# Nanobody mutations at a bacterial acylphosphatase interface

The target is a bacterial acylphosphatase, a small enzyme that hydrolyses acyl phosphates. The site spans one face of a helix and the neighbouring strands, where charged and polar side chains surround a patch of hydrophobic ones.

Target sequence: MVRFYFRFTGRVQGVGFRFFVAMNAERCHLTGWVKNMSDGSVTAEVQGTRVEIEKFLNLIQTGNRFVRVDEIEKEERPYEENEKRFHVRY

Starting nanobody (VHH): EVQLVESGGGLVQPGGSLRLSCAASGFTFSNKYMSWVRQAPGKGLEWIGRIGLLDITDYNPSLESLVTISRDNSKNTLYLQMNSLRAEDTATYYCARDRGLTPGGSVEDLDYWGQGTTVTVSS

Folding the sequences together gives this model.
Amino acid sequence: MVRFYFRFTGRVQGVGFRFFVAMNAERCHLTGWVKNMSDGSVTAEVQGTRVEIEKFLNLIQTGNRFVRVDEIEKEERPYEENEKRFHVRY
Amino acid sequence: EVQLVESGGGLVQPGGSLRLSCAASGFTFSNKYMSWVRQAPGKGLEWIGRIGLLDITDYNPSLESLVTISRDNSKNTLYLQMNSLRAEDTATYYCARDRGLTPGGSVEDLDYWGQGTTVTVSS
């Protein structure tokens, strides 16, 4: 079990991307959060297995015609043992 | 400037093994998908596989039993391990940066290429 911070840049706001991220995170059994940032990027923290997180990344990059993910930045974060769900933050 | 430099090619006997390396510079290596592609003499490009952001690999199904892709982000280096080499594995081997846009991988996602290293499998 690992936890990662991601920052997604590109055409990622105003196109339903946060909800698309949340749906796919839950499908992949991940917990964490996703949030729009004032600079136009979308950030997230997700935790689960490396395989589940990589599957999630593949799904969100390819599953929506209105979303274009141009760059993904990542950073490993400490695991959160009490996190049970994936949430959209505002 | 993005640079990808392959090394480790050469002459190897059938049944042998070889590890190719690809030194990357000019971008944040750990944040990019990376791929290997080969081209046999007189043939088209054949995608070998890729490695994702969390080191999960996708392989061409026809090559999956013969190859292993790995990376060392601390050295900005991509690796291709090849085992049980055959004459048909003779090719120029390229590393490439991969945009990661196609599920399971695609050569059309590759935006920067190395110069290649030549592997010759000969008895």
């Amino acid at each position: 079990m690992v936890r990662f911070y991601f920052r997604f840049t590109g055409r990622v706001q105003g196109v339903g991307f946060r909800f698309f991220v949340a749906m796919n995170a839950e499908r992949c059994h991940l917990t964490g959060w996703v949030k729009n940032m004032s600079d136009g990027s979308v950030t997230a923290e997700v935790q689960g297995t490396r395989v589940e997180i990589e599957k999630f990344l593949n799904l969100i990059q390819t599953g929506n015609r209105f979303v274009r993910v141009d760059e993904i930045e990542k950073e490993e974060r400490p695991y959160e043992e009490n996190e049970k769900r994936f949430h959209v933050r505002y | 400037e993005v640079q990808l430099v392959e090394s480790g090619g050469g002459l190897v006997q059938p049944g042998g093994s070889l590890r190719l390396s690809c030194a990357a510079s000019g971008f944040t290596f750990s944040n990019k998908y990376m791929s290997w592609v080969r081209q046999a003499p007189g043939k088209g490009l054949e995608w070998i596989g890729r490695i994702g952001l969390l080191d999960i690999t996708d392989y061409n199904p026809s090559l999956e039993s013969l190859v292993t892709i790995s990376r060392d982000n601390s050295k900005n280096t991509l690796y291709l391990q090849m085992n049980s080499l055959r004459a048909e594995d003779t090719a120029t081997y390229y590393c490439a940066r991969d945009r990661g846009l196609t599920p399971g991988g695609s050569v059309e996602d590759l935006d920067y290429w190395g110069q290649g290293t030549t592997v010759t499998v000969s008895s």

All structures and binding effects described here come from computation, and none has been measured. Residues are numbered sequentially along each chain, without an antibody numbering scheme. Target residues are always marked as such, and all others belong to the binder.

In the starting design, L53, L54 and I56 of CDR2 lie against the helix and strands. CDR1 reaches target K74 through S30, target E71 through K32, and target E54 and N58 through Y33. Each step mutates the best design so far, called the current lead.

## 1. S30E

If S30E goes ahead, the starting design is predicted to be outperformed as a binder. This CDR1 position makes the same backbone hydrogen bond to target K74 with either side chain, so its own contacts do not explain the gain.

Elsewhere, G100 and L101 in CDR3 gain backbone hydrogen bonds to target N58 and T62, respectively. Binder Y33 and R50 lose their bonds to target N58, and L54 loses its packing against target E54. S30E is carried forward.

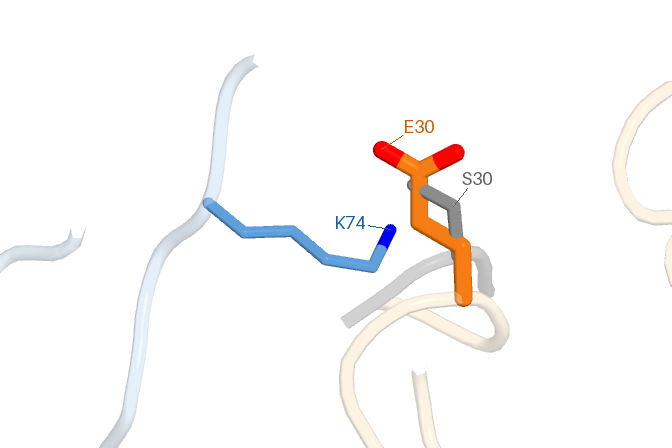
S30E beside target K74, with the old side chain in gray, the new one in orange and the target in blue. Only one of the repeated predictions is pictured each time, with dashes for its possible hydrogen bonds; a bond that most other predictions lack is treated as absent in the text.

## 2. P103N

With P103N, predicted affinity stays about where it was. Proline and asparagine both merely graze target N58 and T62, which suggests that this CDR3 side chain contributes little. The current lead keeps P103.

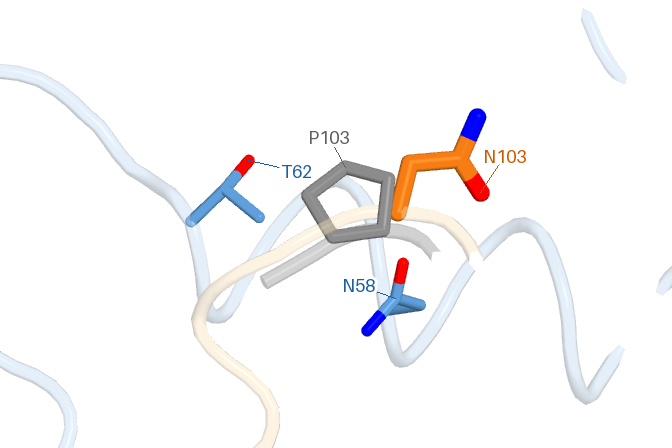
P103N near target N58 and T62.

## 3. K32Y and G52Q

Together, K32Y and G52Q make predicted binding much weaker. In the current lead, K32 forms a salt bridge with target E71, while G52 in CDR2 hardly reaches target E54. The variant cannot be placed reliably on the target. Losing the charge or adding bulk at a glycine could each be responsible, and this step cannot separate them. The pair is dropped.

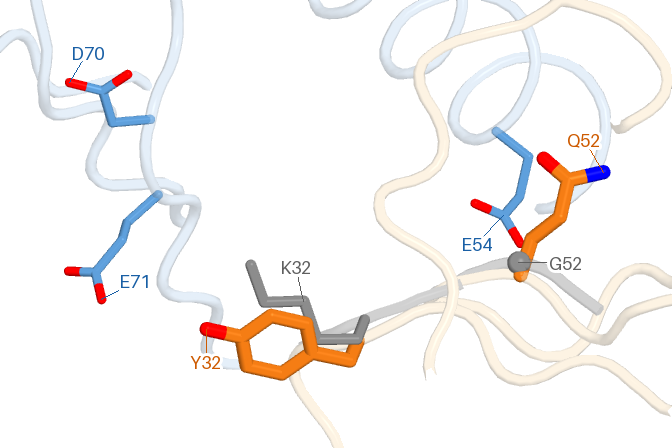
K32Y and G52Q with target E54, D70 and E71.

## 4. Y33F

The model suggests that Y33F leaves affinity far lower than before. Y33 hydrogen-bonds to target E54, and the variant has no dependable bound structure. Phenylalanine keeps the ring and lacks only the hydroxyl, so that polar group appears important against this polar stretch of helix. Y33 stays.

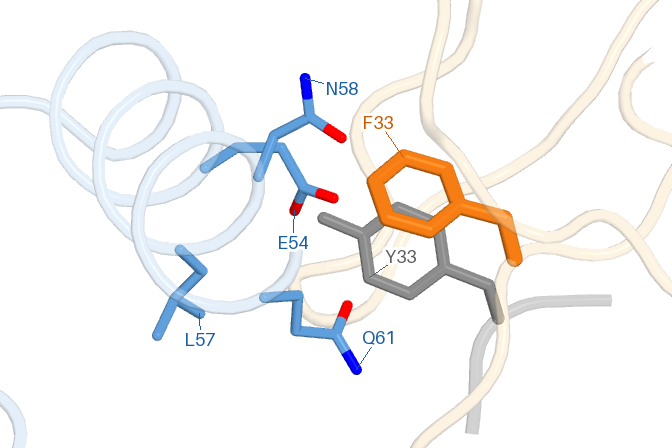
Y33F with target E54, L57, N58 and Q61.

## 5. K32D

Judged against the current lead, the K32D variant's predicted hold is far looser. No reliable binding position emerges. Aspartate cannot replace lysine's salt bridge to target E71, and its negative charge is probably repelled by the acidic target pair D70 and E71. K32 is retained.

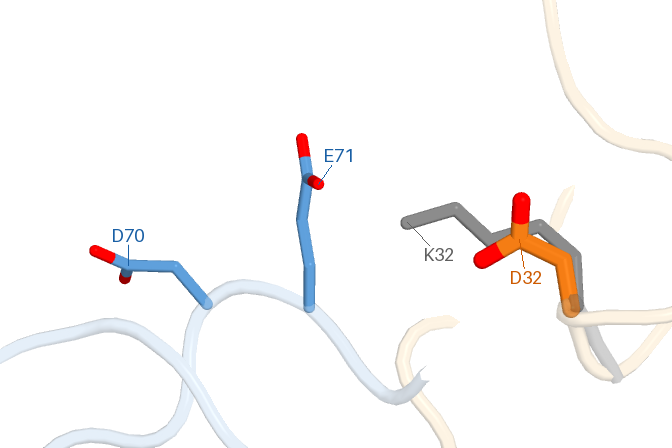
K32D beside target D70 and E71.

## 6. I56V

If I56V goes ahead, the current lead is expected to be roughly matched. Valine rests against target R50, V51 and E54 just as isoleucine does, and shows a backbone hydrogen bond to target E54. Isoleucine's extra carbon seems dispensable, but removing it brings no clear benefit, so I56 stays.

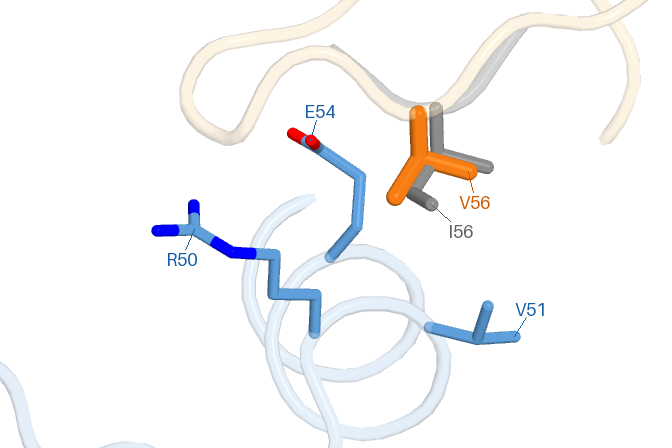
I56V against target R50, V51 and E54.

## 7. E30D and Y33H

With E30D and Y33H, computed affinity falls. D30 keeps the backbone bond to target K74 and adds a salt bridge to it. H33 hydrogen-bonds to target N58, whereas tyrosine bonds to target E54.

L53 also loses its packing against target K74, and the backbone bonds from G100 and L101 to the helix disappear. These losses apparently outweigh the new salt bridge, though neither mutation can be blamed alone. Neither is kept.

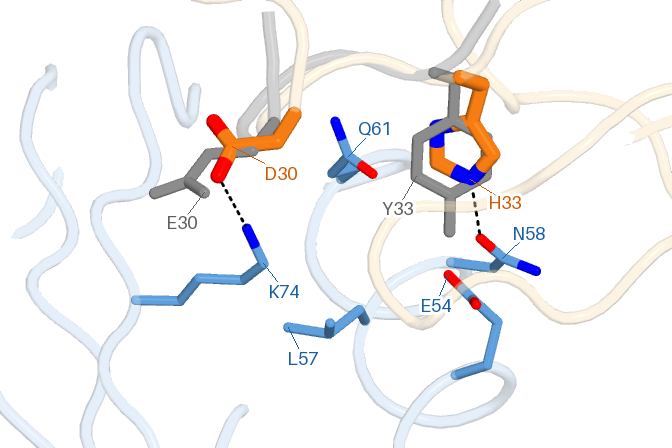
E30D and Y33H with target E54, L57, N58, Q61 and K74.

## 8. L54I

L54I makes modelled binding weaker. Leucine nestles against target F4, R50 and I53, with a backbone bond to target E54. Isoleucine keeps these contacts, adds packing against target E54 and K74, and forms a backbone bond to target R50. N31 and D55 also gain hydrogen bonds, to target E71 and E54 respectively.

However, K32 loses its salt bridge, and L53 no longer sits against target I72 and K74. Isoleucine branches closer to the backbone, which may shift the loop and trade valuable contacts for lesser ones. L54 remains.

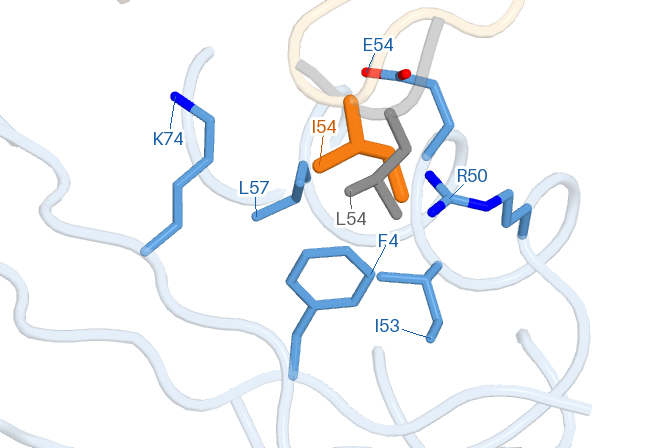
L54I among target F4, R50, I53, E54, L57 and K74.

## 9. G52Q and L101P

The model suggests that G52Q with L101P leaves affinity higher than before. Where glycine offers almost nothing, Q52 lies against target E54 and hydrogen-bonds to target N58. P101 exchanges leucine's backbone bond to target T62 for packing along target N58, Q61 and T62. Lost in the process are the Y33 bond to target E54, the G100 bond to target N58 and L53's packing against target K74.

Glutamine may fill a polar gap while proline stiffens CDR3, but their shares of the gain are unknown. Both are carried forward. Since Q52 is tolerated here, K32Y becomes the likelier cause of the loss in step 3.

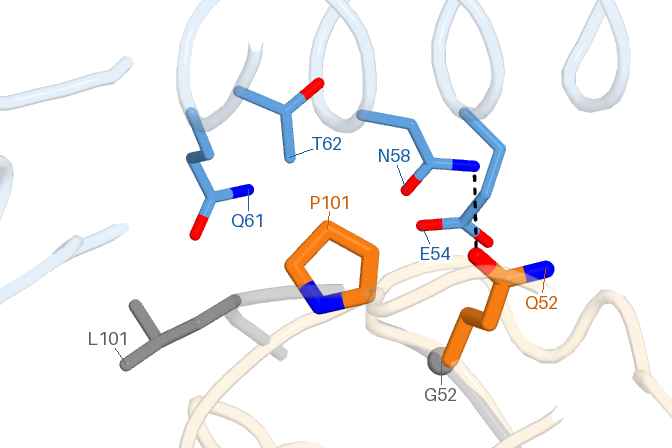
G52Q and L101P with target E54, N58, Q61 and T62, the old binder overlaid on the new pose.

## 10. K32Y

Judged against the current lead, K32Y alone gives a much looser predicted hold. Tyrosine only brushes target E71, so the salt bridge is gone, and a new hydrogen bond from Y33 to target N58 does not make up for it. Alongside K32D, this suggests that the site needs lysine's charge pairing, since a neutral replacement also fares badly. K32 stays.

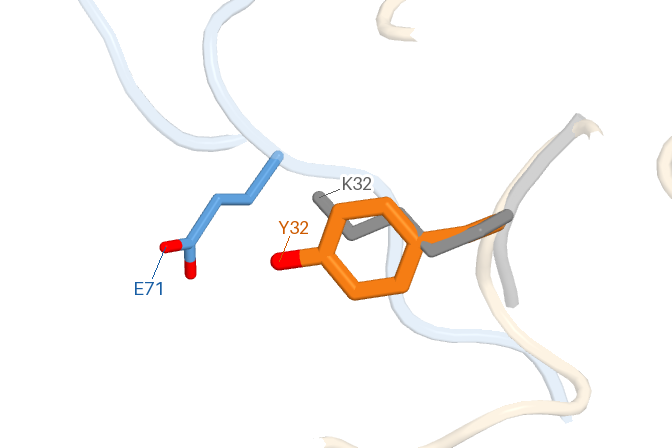
K32Y beside target E71.

## 11. L54Q and I56H

If L54Q and I56H go ahead, the current lead is predicted to remain by far the better binder. Between them, L54 and I56 cover target F4, R50, V51, I53 and E54, whereas the variant finds no convincing fit. More polar side chains probably suit the hydrophobic part of this surface poorly, although the two effects are not separated. Both mutations are discarded.

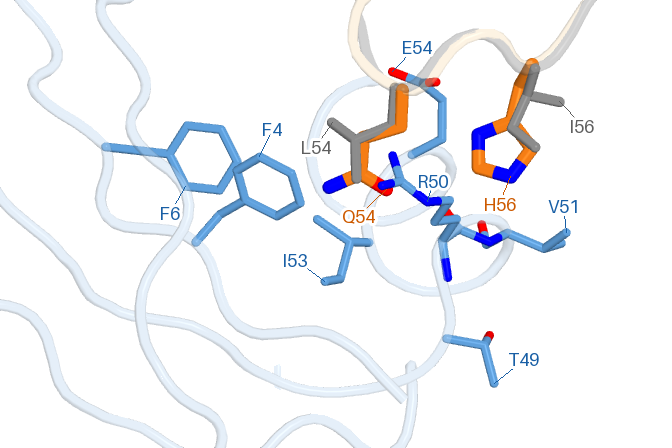
L54Q and I56H overlaid on the earlier design's pose, with target F4, F6, R50, V51, I53 and E54.

## 12. K32R and P101L

With K32R and P101L, predicted affinity falls. R32 only skims target D70 and E71 and forms no salt bridge. L101 makes glancing contact with target Q61 and T62 in place of proline's packing. Meanwhile, P103 settles against target T62, and L54 swaps contact with target R50 for target K74.

A positive charge alone does not seem to guarantee the bridge, but either mutation could account for the decline. The current lead is unchanged.

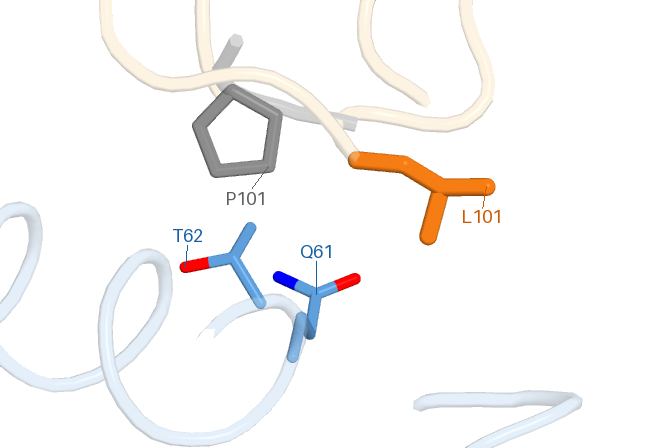
P101L with target Q61 and T62, the old binder overlaid on the new pose.

## 13. E30S

E30S makes predicted binding essentially no different. The restored serine keeps the backbone bond to target K74, a contact that needs no particular side chain. The advantage of glutamate in step 1 may therefore depend on its surroundings, which have since changed at positions 52 and 101. E30 stays in the current lead.

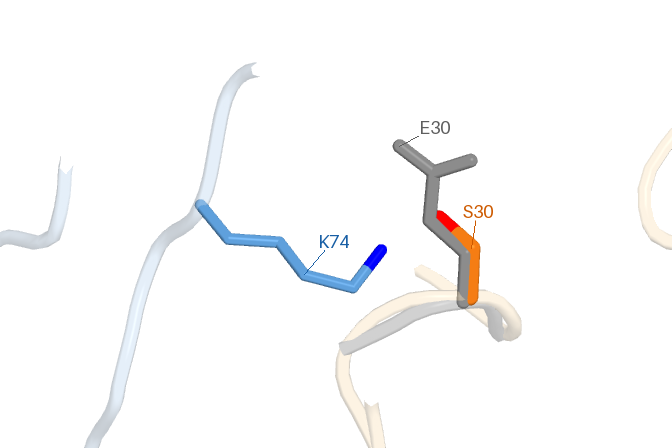
E30S beside target K74.

## 14. N31R and Q52M

The model suggests that N31R with Q52M leaves affinity far lower than before. In CDR1, N31 sits at the fringe of target I72, E73 and K74, while arginine leans on target E73. M52 keeps the packing against target E54 but has no amide to bond with target N58. Y33 picks up a bond to that residue, and L54 again trades target R50 for target K74.

Loss of the glutamine hydrogen bond is a plausible cause, though an effect of R31 cannot be excluded. Neither mutation is kept.

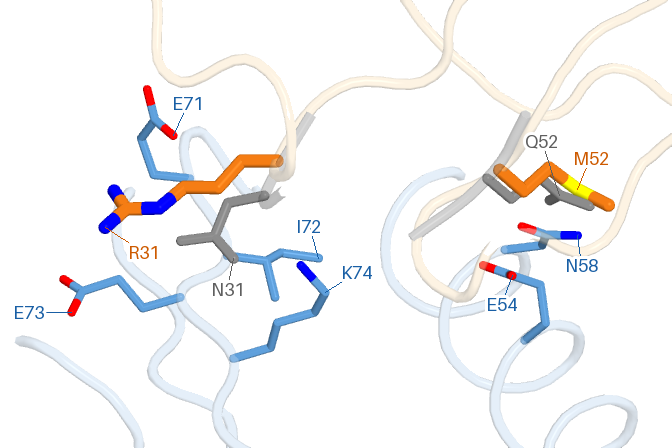
N31R and Q52M with target E54, N58, E71, I72, E73 and K74.

## 15. G100K

Judged against the current lead, the G100K variant's predicted hold is firmer. G100 has no stable target contact, and lysine only grazes target Q61, so direct contact explains little. The benefit may be indirect: Y33 now rests against target Q61, and L53 regains its packing against target K74. Replacing a flexible glycine could also steady CDR3. G100K is carried forward.

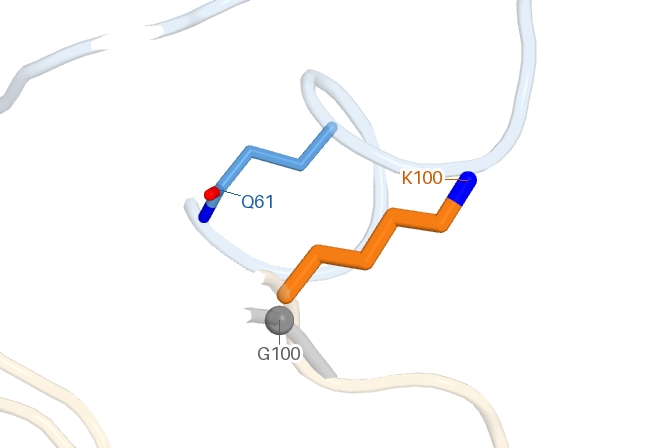
G100K near target Q61.

## 16. L53Q and L54Y

If L53Q and L54Y go ahead, the current lead is expected to be much the stronger binder. L53 lies against target L57, I72 and K74, and L54 against target F4, R50 and I53. The variant yields no trustworthy complex. A polar glutamine and a bulky tyrosine probably fit this largely hydrophobic patch poorly, though their individual effects are unknown. Both leucines stay.

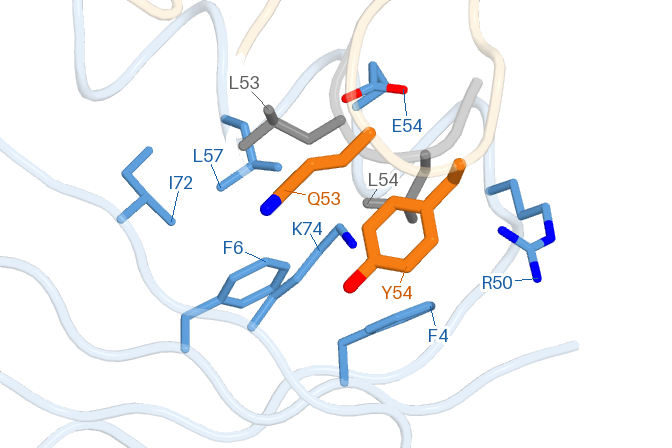
L53Q and L54Y overlaid on the earlier design's pose, with target F4, F6, R50, E54, L57, I72 and K74.

## The resulting design

The best design overall comes from step 15 and carries S30E, G52Q, G100K and L101P. It is predicted to bind far better than the starting nanobody, and its interface is modelled with confidence.

Final sequence: EVQLVESGGGLVQPGGSLRLSCAASGFTFENKYMSWVRQAPGKGLEWIGRIQLLDITDYNPSLESLVTISRDNSKNTLYLQMNSLRAEDTATYYCARDRKPTPGGSVEDLDYWGQGTTVTVSS

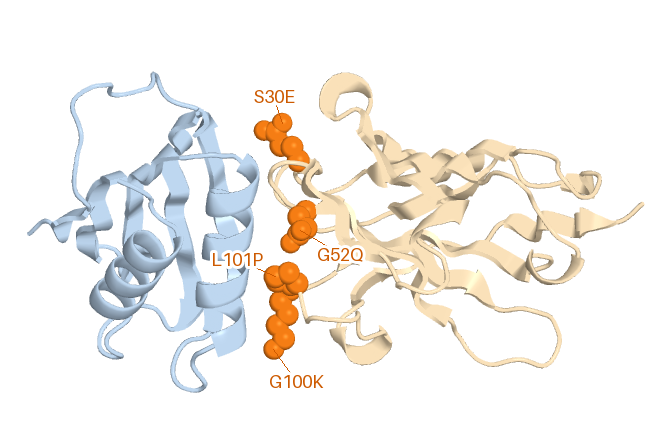
The whole final complex, with the target in pale blue, the binder in pale orange and the side chains that differ from the start as orange spheres.

## What this target wants from a binder

The predictions favor an aliphatic core in CDR2, with leucines at 53 and 54 between the target's helix and strands, and isoleucine or valine at 56. Residues 53 to 56 all make backbone hydrogen bonds to target E54.

Around that core, they favor lysine at 32 to pair with target E71, and tyrosine at 33, which ends up packing against and hydrogen-bonding to target Q61. Glutamine at 52, bonded to target N58, and proline at 101, lying along the helix, are supported as a pair. Lysine is preferred to glycine at 100. There is more latitude at 30, where serine matches glutamate once Q52 and P101 are present, and at 103, where asparagine matches proline.

The predictions argue against replacing K32, removing the Y33 hydroxyl or putting isoleucine at 54. Paired mutations also caution against polar or bulky replacements in the CDR2 core and against losing the amide at 52. Added contacts are a poor guide to predicted affinity when they come at the expense of the K32 salt bridge and the leucine packing.